Designing a minibinder against an intradiol ring-cleavage dioxygenase domain protein

A site made of loops poses an awkward chemical problem: greasy side chains, charges and exposed backbone lie close together, and a binder must cover the first without stranding the others away from water. The target here was a bacterial intradiol ring-cleavage dioxygenase domain-containing protein. All structures and changes in binding below were computed, and none was measured.

Target sequence: MNRFVMPYGILCFPVFFLTGFGNFPKETFLPELTQAKAEAGTHTSQTEPALPCEPTPSDVLGPFYEPNAPERVTVGKGHVLSGVVRSSKDCSPLEGVRIELWLAGPDGKYNDNYRATMFSKKTGEYRFESHFPPPYSGRPSHIHIKVEAKGYHPLITQFYPLQGQLESKFDLVLIPVNL

Starting minibinder, 77 residues: MMIRVKRMTEEEAEELKQRLEEEFGDKYEKVKFEPPGEDDDDGYLGVQPKDDDDEDEILEFIEEFLDDRGFEYEVLR

Modelled complex:
Amino acid sequence: MNRFVMPYGILCFPVFFLTGFGNFPKETFLPELTQAKAEAGTHTSQTEPALPCEPTPSDVLGPFYEPNAPERVTVGKGHVLSGVVRSSKDCSPLEGVRIELWLAGPDGKYNDNYRATMFSKKTGEYRFESHFPPPYSGRPSHIHIKVEAKGYHPLITQFYPLQGQLESKFDLVLIPVNL
Amino acid sequence: MMIRVKRMTEEEAEELKQRLEEEFGDKYEKVKFEPPGEDDDDGYLGVQPKDDDDEDEILEFIEEFLDDRGFEYEVLR
């Protein structure tokens, strides 16, 4: 999610990311984005916000996850991943959400130097700095992410930064357990 | 390297790990297995060689093990 996103809407109106749609599913937002029940329209909801939040797609955990990563926000230099943790129900930011990240080191190997645990800020924001993940055995560069918040289904996903980018945005949109 | 294997159990993965240790015990740093989830039959086997030059030989051994036992699998490159 971008910094301007909020005042605004369409997410991201894609231009900006429009074509990258191959990089993330631009799934339709589900009906509940019609604002739930909001009674019929009196609230046309902040019609101004572009669209409700689509949940972040899940991905495989992979065999190299380890629990209890050290609490820190930096494991290297070369790339910054940031974004906002949100509820898919109403797109609101979620504070204090536990986020674990791990990636292969510069040599293509996983170890404890390249794992981190952090918690989203009061604004829902998170920021993780690392080396740019190397491509590894033919796989594209990626960062693994696991997200847990009380009342939400856990999210396990992977982010694929584009070669040459020094910064990337990736929102972590969680599905409430009881929709 | 990572290999998606359908319906492999933890016991079968342990057998593979034991045979890898016998054949290549000084050539890899980690071998790990994530078993299939509840609604999914995909397990994930990961092997981290000490030297990238040994990766192909280790992969061939793993493929023979999986082929001999009739597993469906895909090497994720």

Each round applied swaps to the incumbent, the best binder so far. The starting design had no reliable placement on the target, so its contacts were unknown.

1. E29->D/G46->L shortened an acid on binder strand 2 and added a side chain on strand 3. Predicted binding was weaker, and no trustworthy pose emerged to explain why.

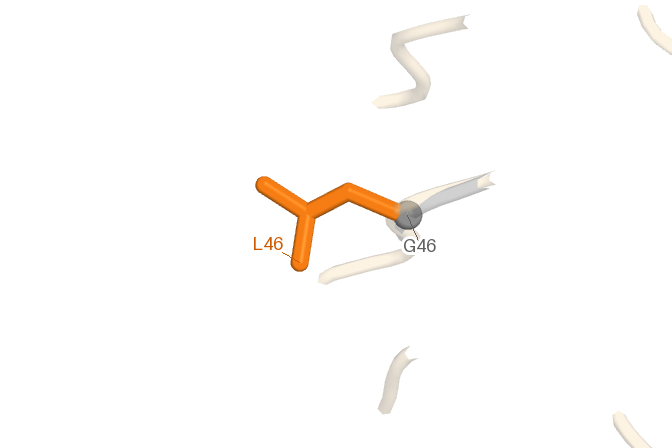
G46->L, with the old binder laid onto the new pose, old in gray and new in orange; no target residue (otherwise blue) is near enough to draw. The close-ups each come from a single predicted structure, whose polar contacts are dashed; some don't hold up in repeat predictions, and the text doesn't count them.

2. E29->V/K32->H replaced two charged residues on strand 2. Predicted affinity decreased. Placement remained uncertain, so neither swap could be tied to a contact.

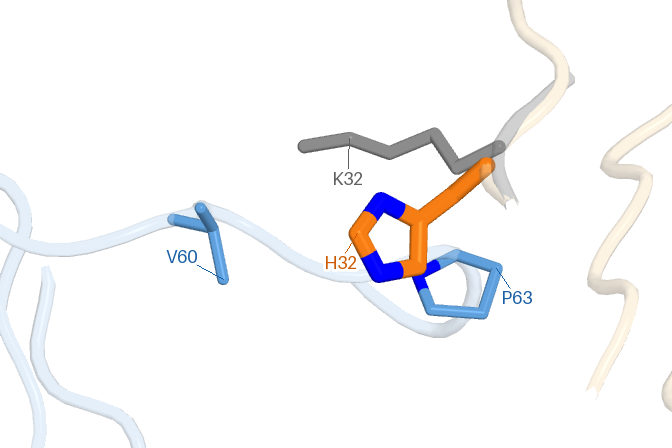
K32->H near target V60 and P63, with the old binder laid onto the new pose.

3. K32->H/P49->N paired the same histidine with removal of a strand 3 proline. This gave weaker predicted binding, again without a dependable pose. Histidine had featured in two losses, though never alone.

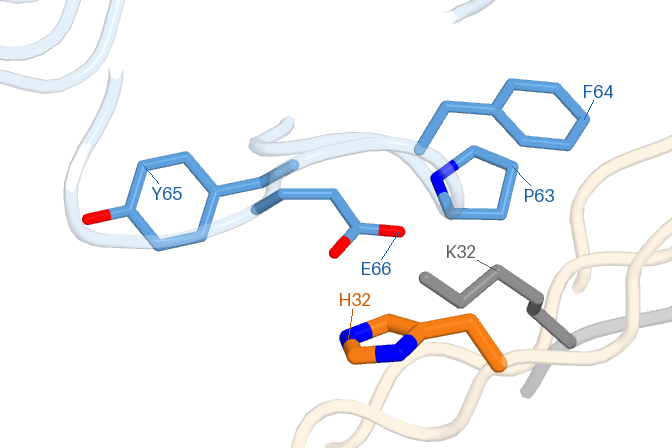
K32->H near target P63, F64, Y65 and E66.

4. M1->D/K50->Q put an acid at the start of strand 1 and neutralized a loop lysine. Predicted affinity fell. The added net negative charge did not settle the binder onto a site.

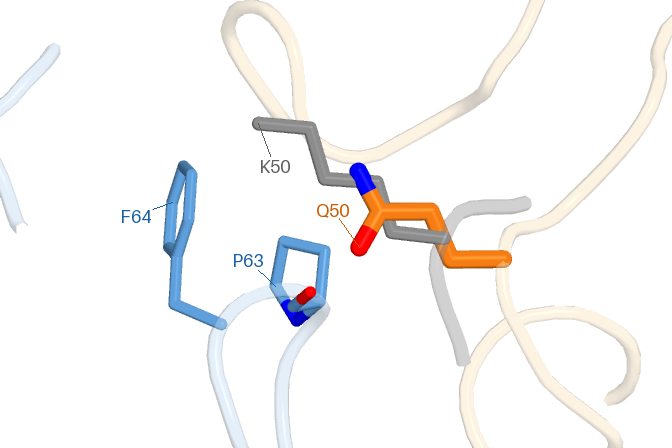
K50->Q near target P63 and F64, with the old binder overlaid on the new pose.

5. K32->A/Q48->W trimmed a strand 2 side chain and placed a large aromatic on strand 3. Binding was predicted to be weaker, with no reliable contacts to interpret. The starting design remained the incumbent.

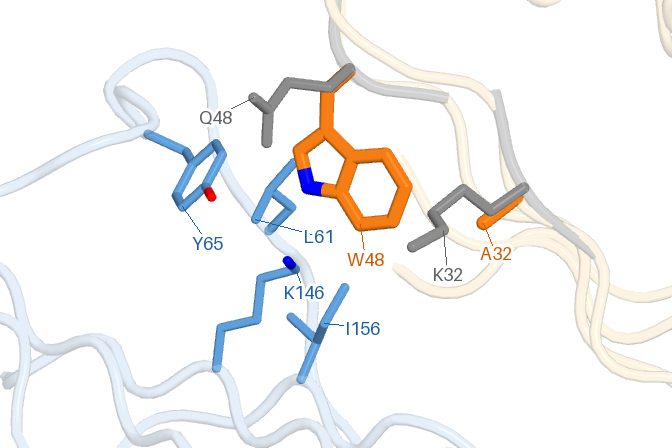
K32->A/Q48->W with target L61, Y65, K146 and I156, the old binder overlaid on the new pose.

6. E34->D/Y44->M shortened a strand 2 acid and exchanged a strand 3 ring for a flexible chain. Predicted affinity decreased, and the unresolved pose offered no explanation.

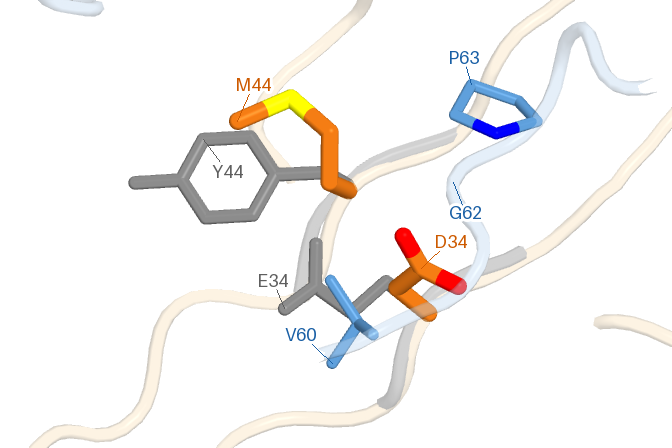
E34->D/Y44->M near target V60, G62 and P63, the old binder overlaid on the new pose.

7. K32->G/L76->M removed a strand 2 side chain and altered a loop residue near the C terminus. Predicted binding was stronger, and this became the incumbent. A credible pose appeared, with binder G32 grazing target P63 and F64, while M76 made no lasting contact. Glycine may have let the strand approach more closely than lysine, histidine or even alanine allowed, but none of those swaps was tested alone.

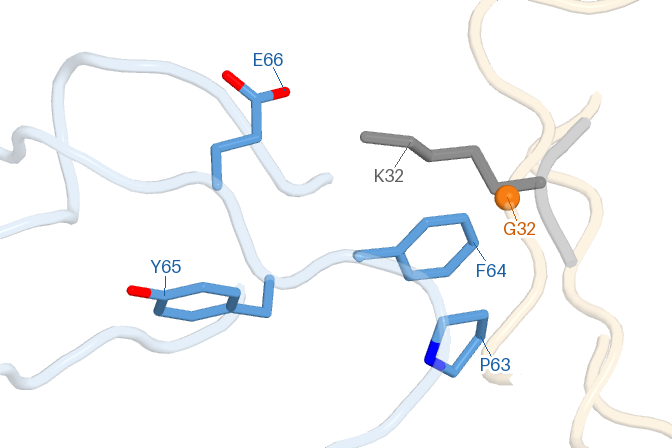
K32->G near target P63, F64, Y65 and E66.

8. E34->I/Q48->H changed two interface residues. Binder E34 had hydrogen-bonded to the backbone of target L61 and G62 and rested against L61; binder Q48 had lain against target K109 and bonded to the Y110 backbone. Predicted affinity decreased sharply. The pose became uncertain, perhaps because branched, nonpolar isoleucine suited exposed backbone poorly, or because histidine could not reproduce glutamine's geometry.

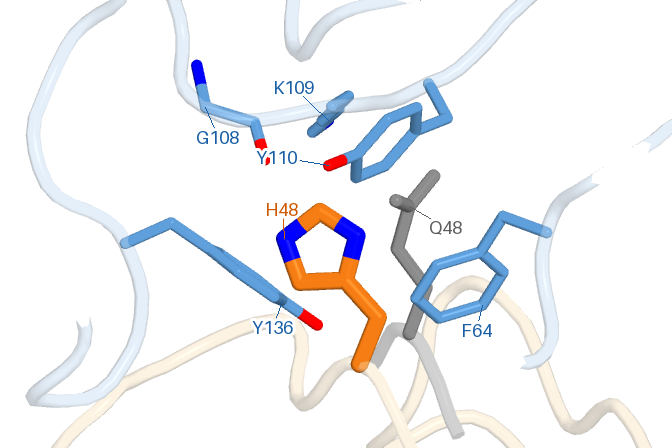
Q48->H among target F64, G108, K109, Y110 and Y136.

9. K30->E/R77->Q replaced two positive residues. Binder K30, on strand 2, had lain across target F64 and Y110 and formed a salt bridge with E66, while the binder's terminal R77 had only brushed target S137, G138 and R139. Predicted binding weakened. No reliable pose survived, plausibly because an acid now faced target E66.

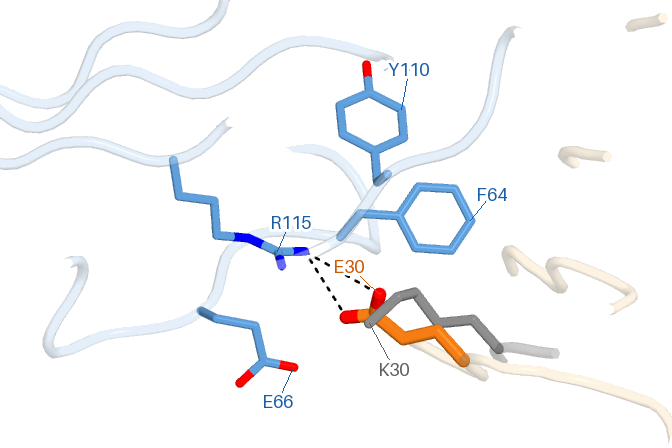
K30->E near target F64, E66, Y110 and R115.

10. Q18->E/E29->A changed a helix 1 residue with no steady target contact and an acid that had packed and paired with target K109. Predicted affinity was essentially unchanged, so the incumbent stayed. Neither new residue held a contact, and binder Y44 left target V60. However, binder D52 picked up a salt bridge to target K109, and binder Q48 gained packing against target F64 and Y110, which may have compensated.

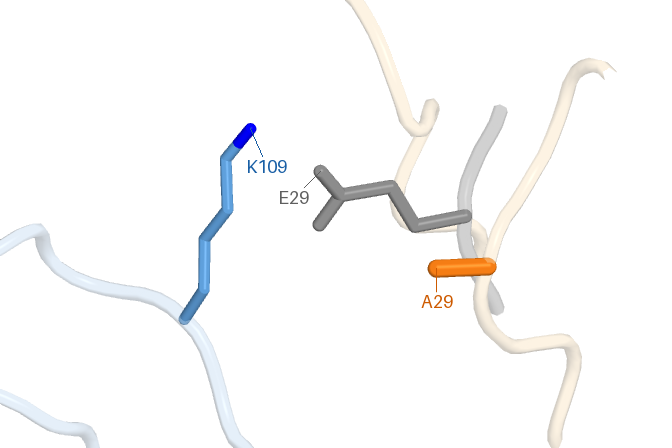
E29->A beside target K109.

11. K30->L/R77->E revisited the lysine spanning target F64, Y110 and E66, and the arginine skimming the target's S137 loop. The result was weaker predicted binding. Placement again became unreliable. Leucine offers hydrocarbon but no charge, suggesting that greasiness alone was insufficient there, although the terminal acid could also have hurt.

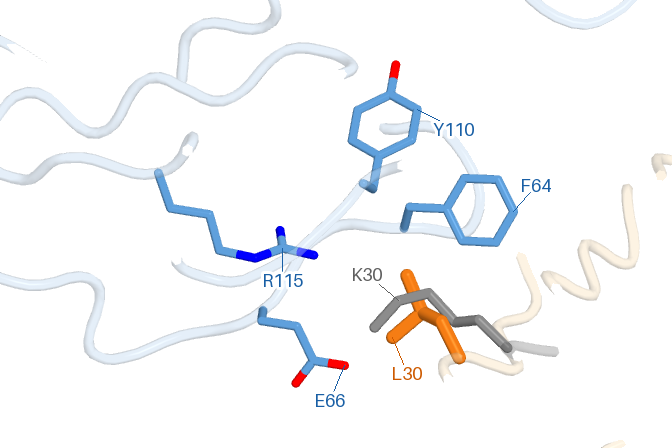
K30->L near target F64, E66, Y110 and R115.

12. M2->I/E34->S changed a strand 1 methionine that had rested on target P63 and the glutamate bonded to the target's L61 and G62 backbone. Predicted affinity increased greatly, and both swaps were carried forward. Binder I2 contacted target P63, Y136 and S137, with a backbone hydrogen bond to S137, while binder S34 sat against target G62. Binder M76 gained a backbone bond to target S137 and packing on R139, although binder E29 stopped packing against target K109. Together, the two more compact side chains probably allowed better seating against the target's S137 loop.

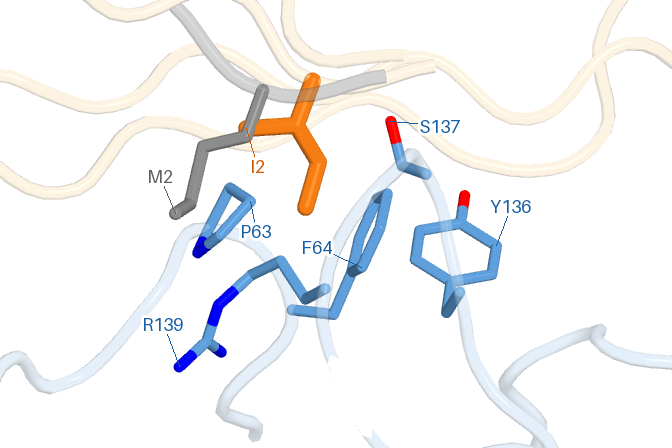
M2->I among target P63, F64, Y136, S137 and R139.

13. I2->N/F33->H put polar residues in place of the isoleucine contacting target P63, Y136 and S137 and a strand 2 phenylalanine that scarcely reached P63. Predicted binding was much weaker. Binder N2 only grazed target P63 and R139, and binder M76 lost its hold on target S137 and R139. Binder H33 and S34 gained hydrogen bonds to the target backbone, but these apparently could not repay the lost packing.

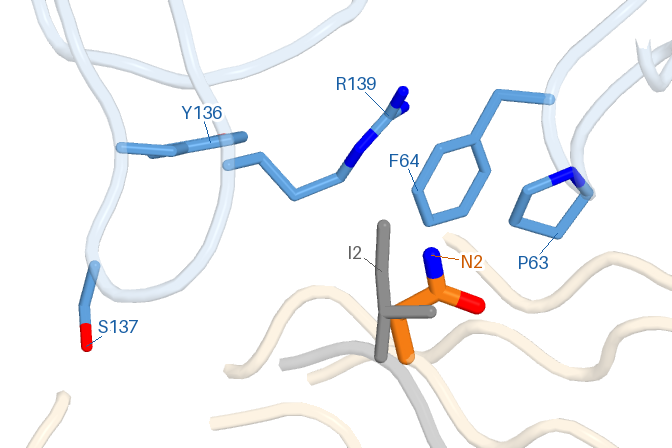
I2->N among target P63, F64, Y136, S137 and R139.

14. E29->D/R77->K preserved both charges at positions that lightly touched target K109 and target S137 and G138, respectively. Predicted affinity held about level, and neither swap was kept. The light contacts persisted, though binder M76 lost its packing on target R139. Both positions seemed peripheral.

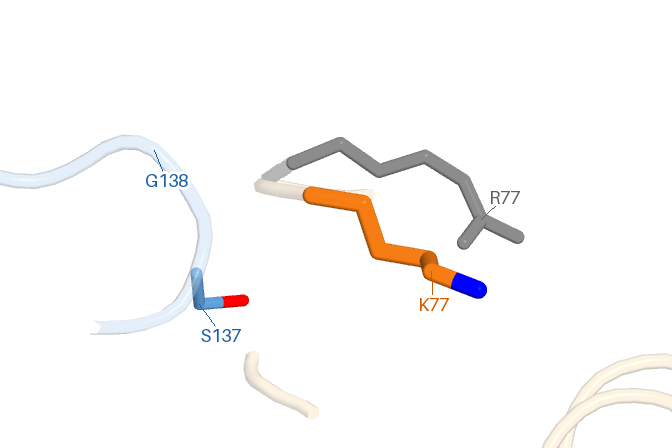
R77->K near target S137 and G138.

15. L45->F/Q48->E altered strand 3, where L45 had grazed target P63 and Q48 had contacted target K109 and the Y110 backbone. Stronger predicted binding made this the incumbent. Binder F45 still hardly met the target, but E48 nestled among target F64, K109, Y110 and Y136 and hydrogen-bonded to Y136. Binder K30 also gained packing on target E66. A carboxylate plausibly suited the nearby tyrosine hydroxyl and lysine, though phenylalanine may have helped within the binder's fold.

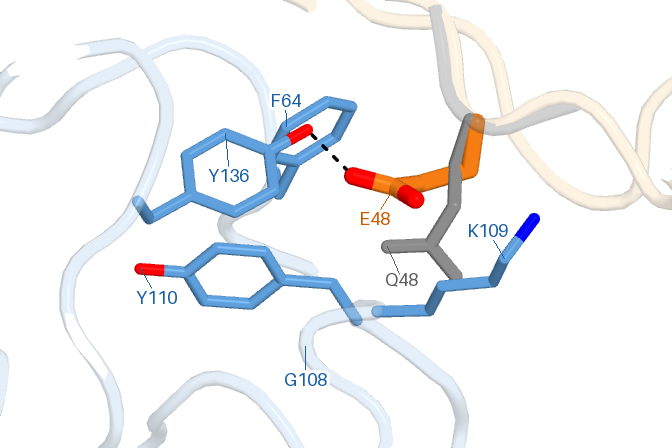
Q48->E among target F64, G108, K109, Y110 and Y136, the old binder overlaid on the new pose.

16. D42->L/F45->E changed two strand 3 residues, the first without steady target contact and the second just reaching target P63. Predicted affinity decreased. Their contacts stayed much the same, but binder K30 lost its packing on target Y110. If position 45 faced the binder's core, a charge there could have disturbed the sheet.

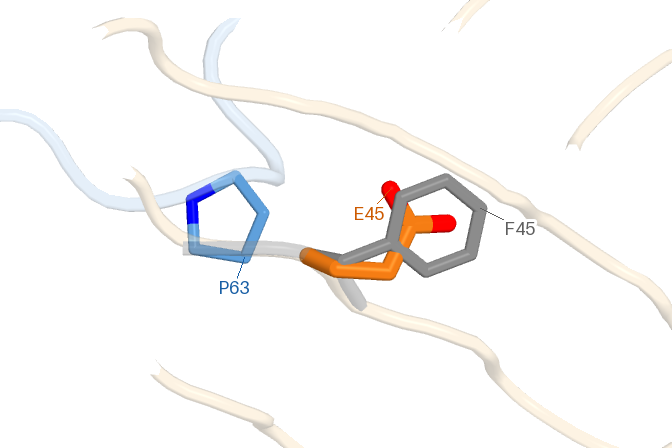
F45->E near target P63.

17. K6->V/K30->N replaced a strand 1 lysine lacking stable target contact and the lysine engaging target F64, E66 and Y110. Binding was predicted to be far weaker. Binder V6 made no steady contact, N30 retained only target F64, and binder M1 lost its backbone bond to target Y136. Short, neutral asparagine likely lacked both the reach and the charge of lysine.

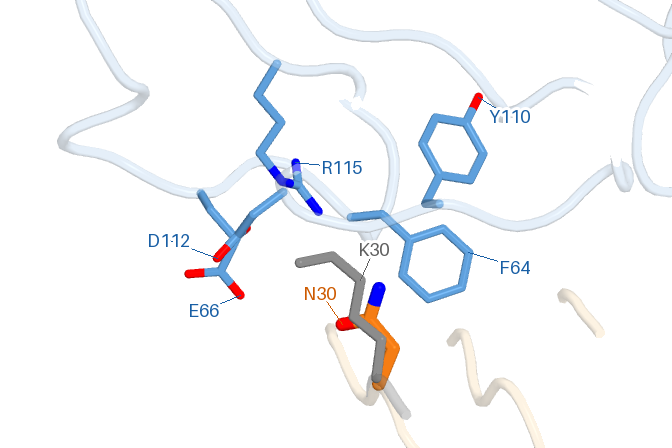
K30->N near target F64, E66, Y110, D112 and R115.

18. F45->Y/V75->I added a hydroxyl to the ring grazing target P63 and enlarged a strand 4 valine with no persistent target contact. Predicted affinity dropped steeply. The contacts were unchanged and did not explain this; strain inside the binder was one possibility.

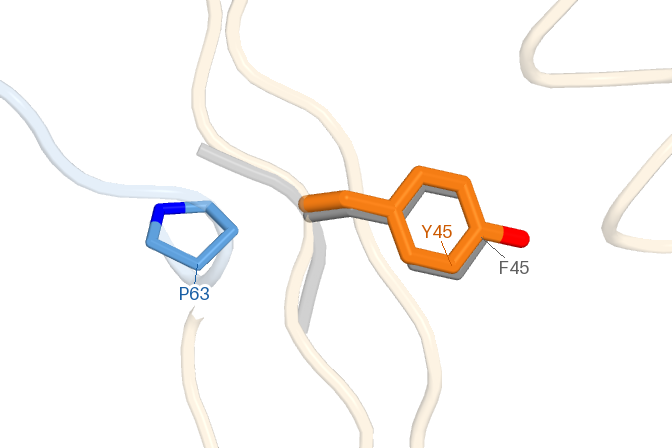
F45->Y near target P63.

The best design came from round 15 and carried M2->I/K32->G/E34->S/L45->F/Q48->E/L76->M. Its interface was confidently modelled, and its predicted binding was far stronger than at the start.

Final sequence: MIIRVKRMTEEEAEELKQRLEEEFGDKYEKVGFSPPGEDDDDGYFGVEPKDDDDEDEILEFIEEFLDDRGFEYEVMR

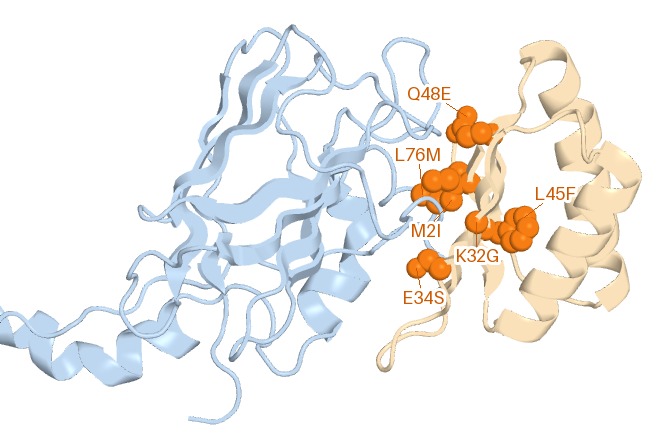
The final complex, with the target pale blue, the binder pale orange and side chains that differ from the start as orange spheres.

Because swaps came in pairs, individual preferences remained inferences. The predictions favored three main binder anchors: a branched hydrophobe at position 2 against target P63, Y136 and S137; lysine at 30, laying its chain across target F64 and Y110 and its charge against E66; and glutamate at 48, beside target K109 and bonded to Y136. They also favored small residues at binder positions 32 and 34, facing the target's G62 to F64 stretch.

Around those anchors, binder M1 and M76 made backbone hydrogen bonds to target Y136 and S137, binder Y44 covered target V60, and binder P49, K50 and D52 held target K109 through backbone bonds and a salt bridge. Binder position 29 tolerated change once a pose had formed. The predictions disfavored designs that replaced binder K30, made position 2 polar, or put a charge or hydroxyl at 45, even though that residue hardly met the target.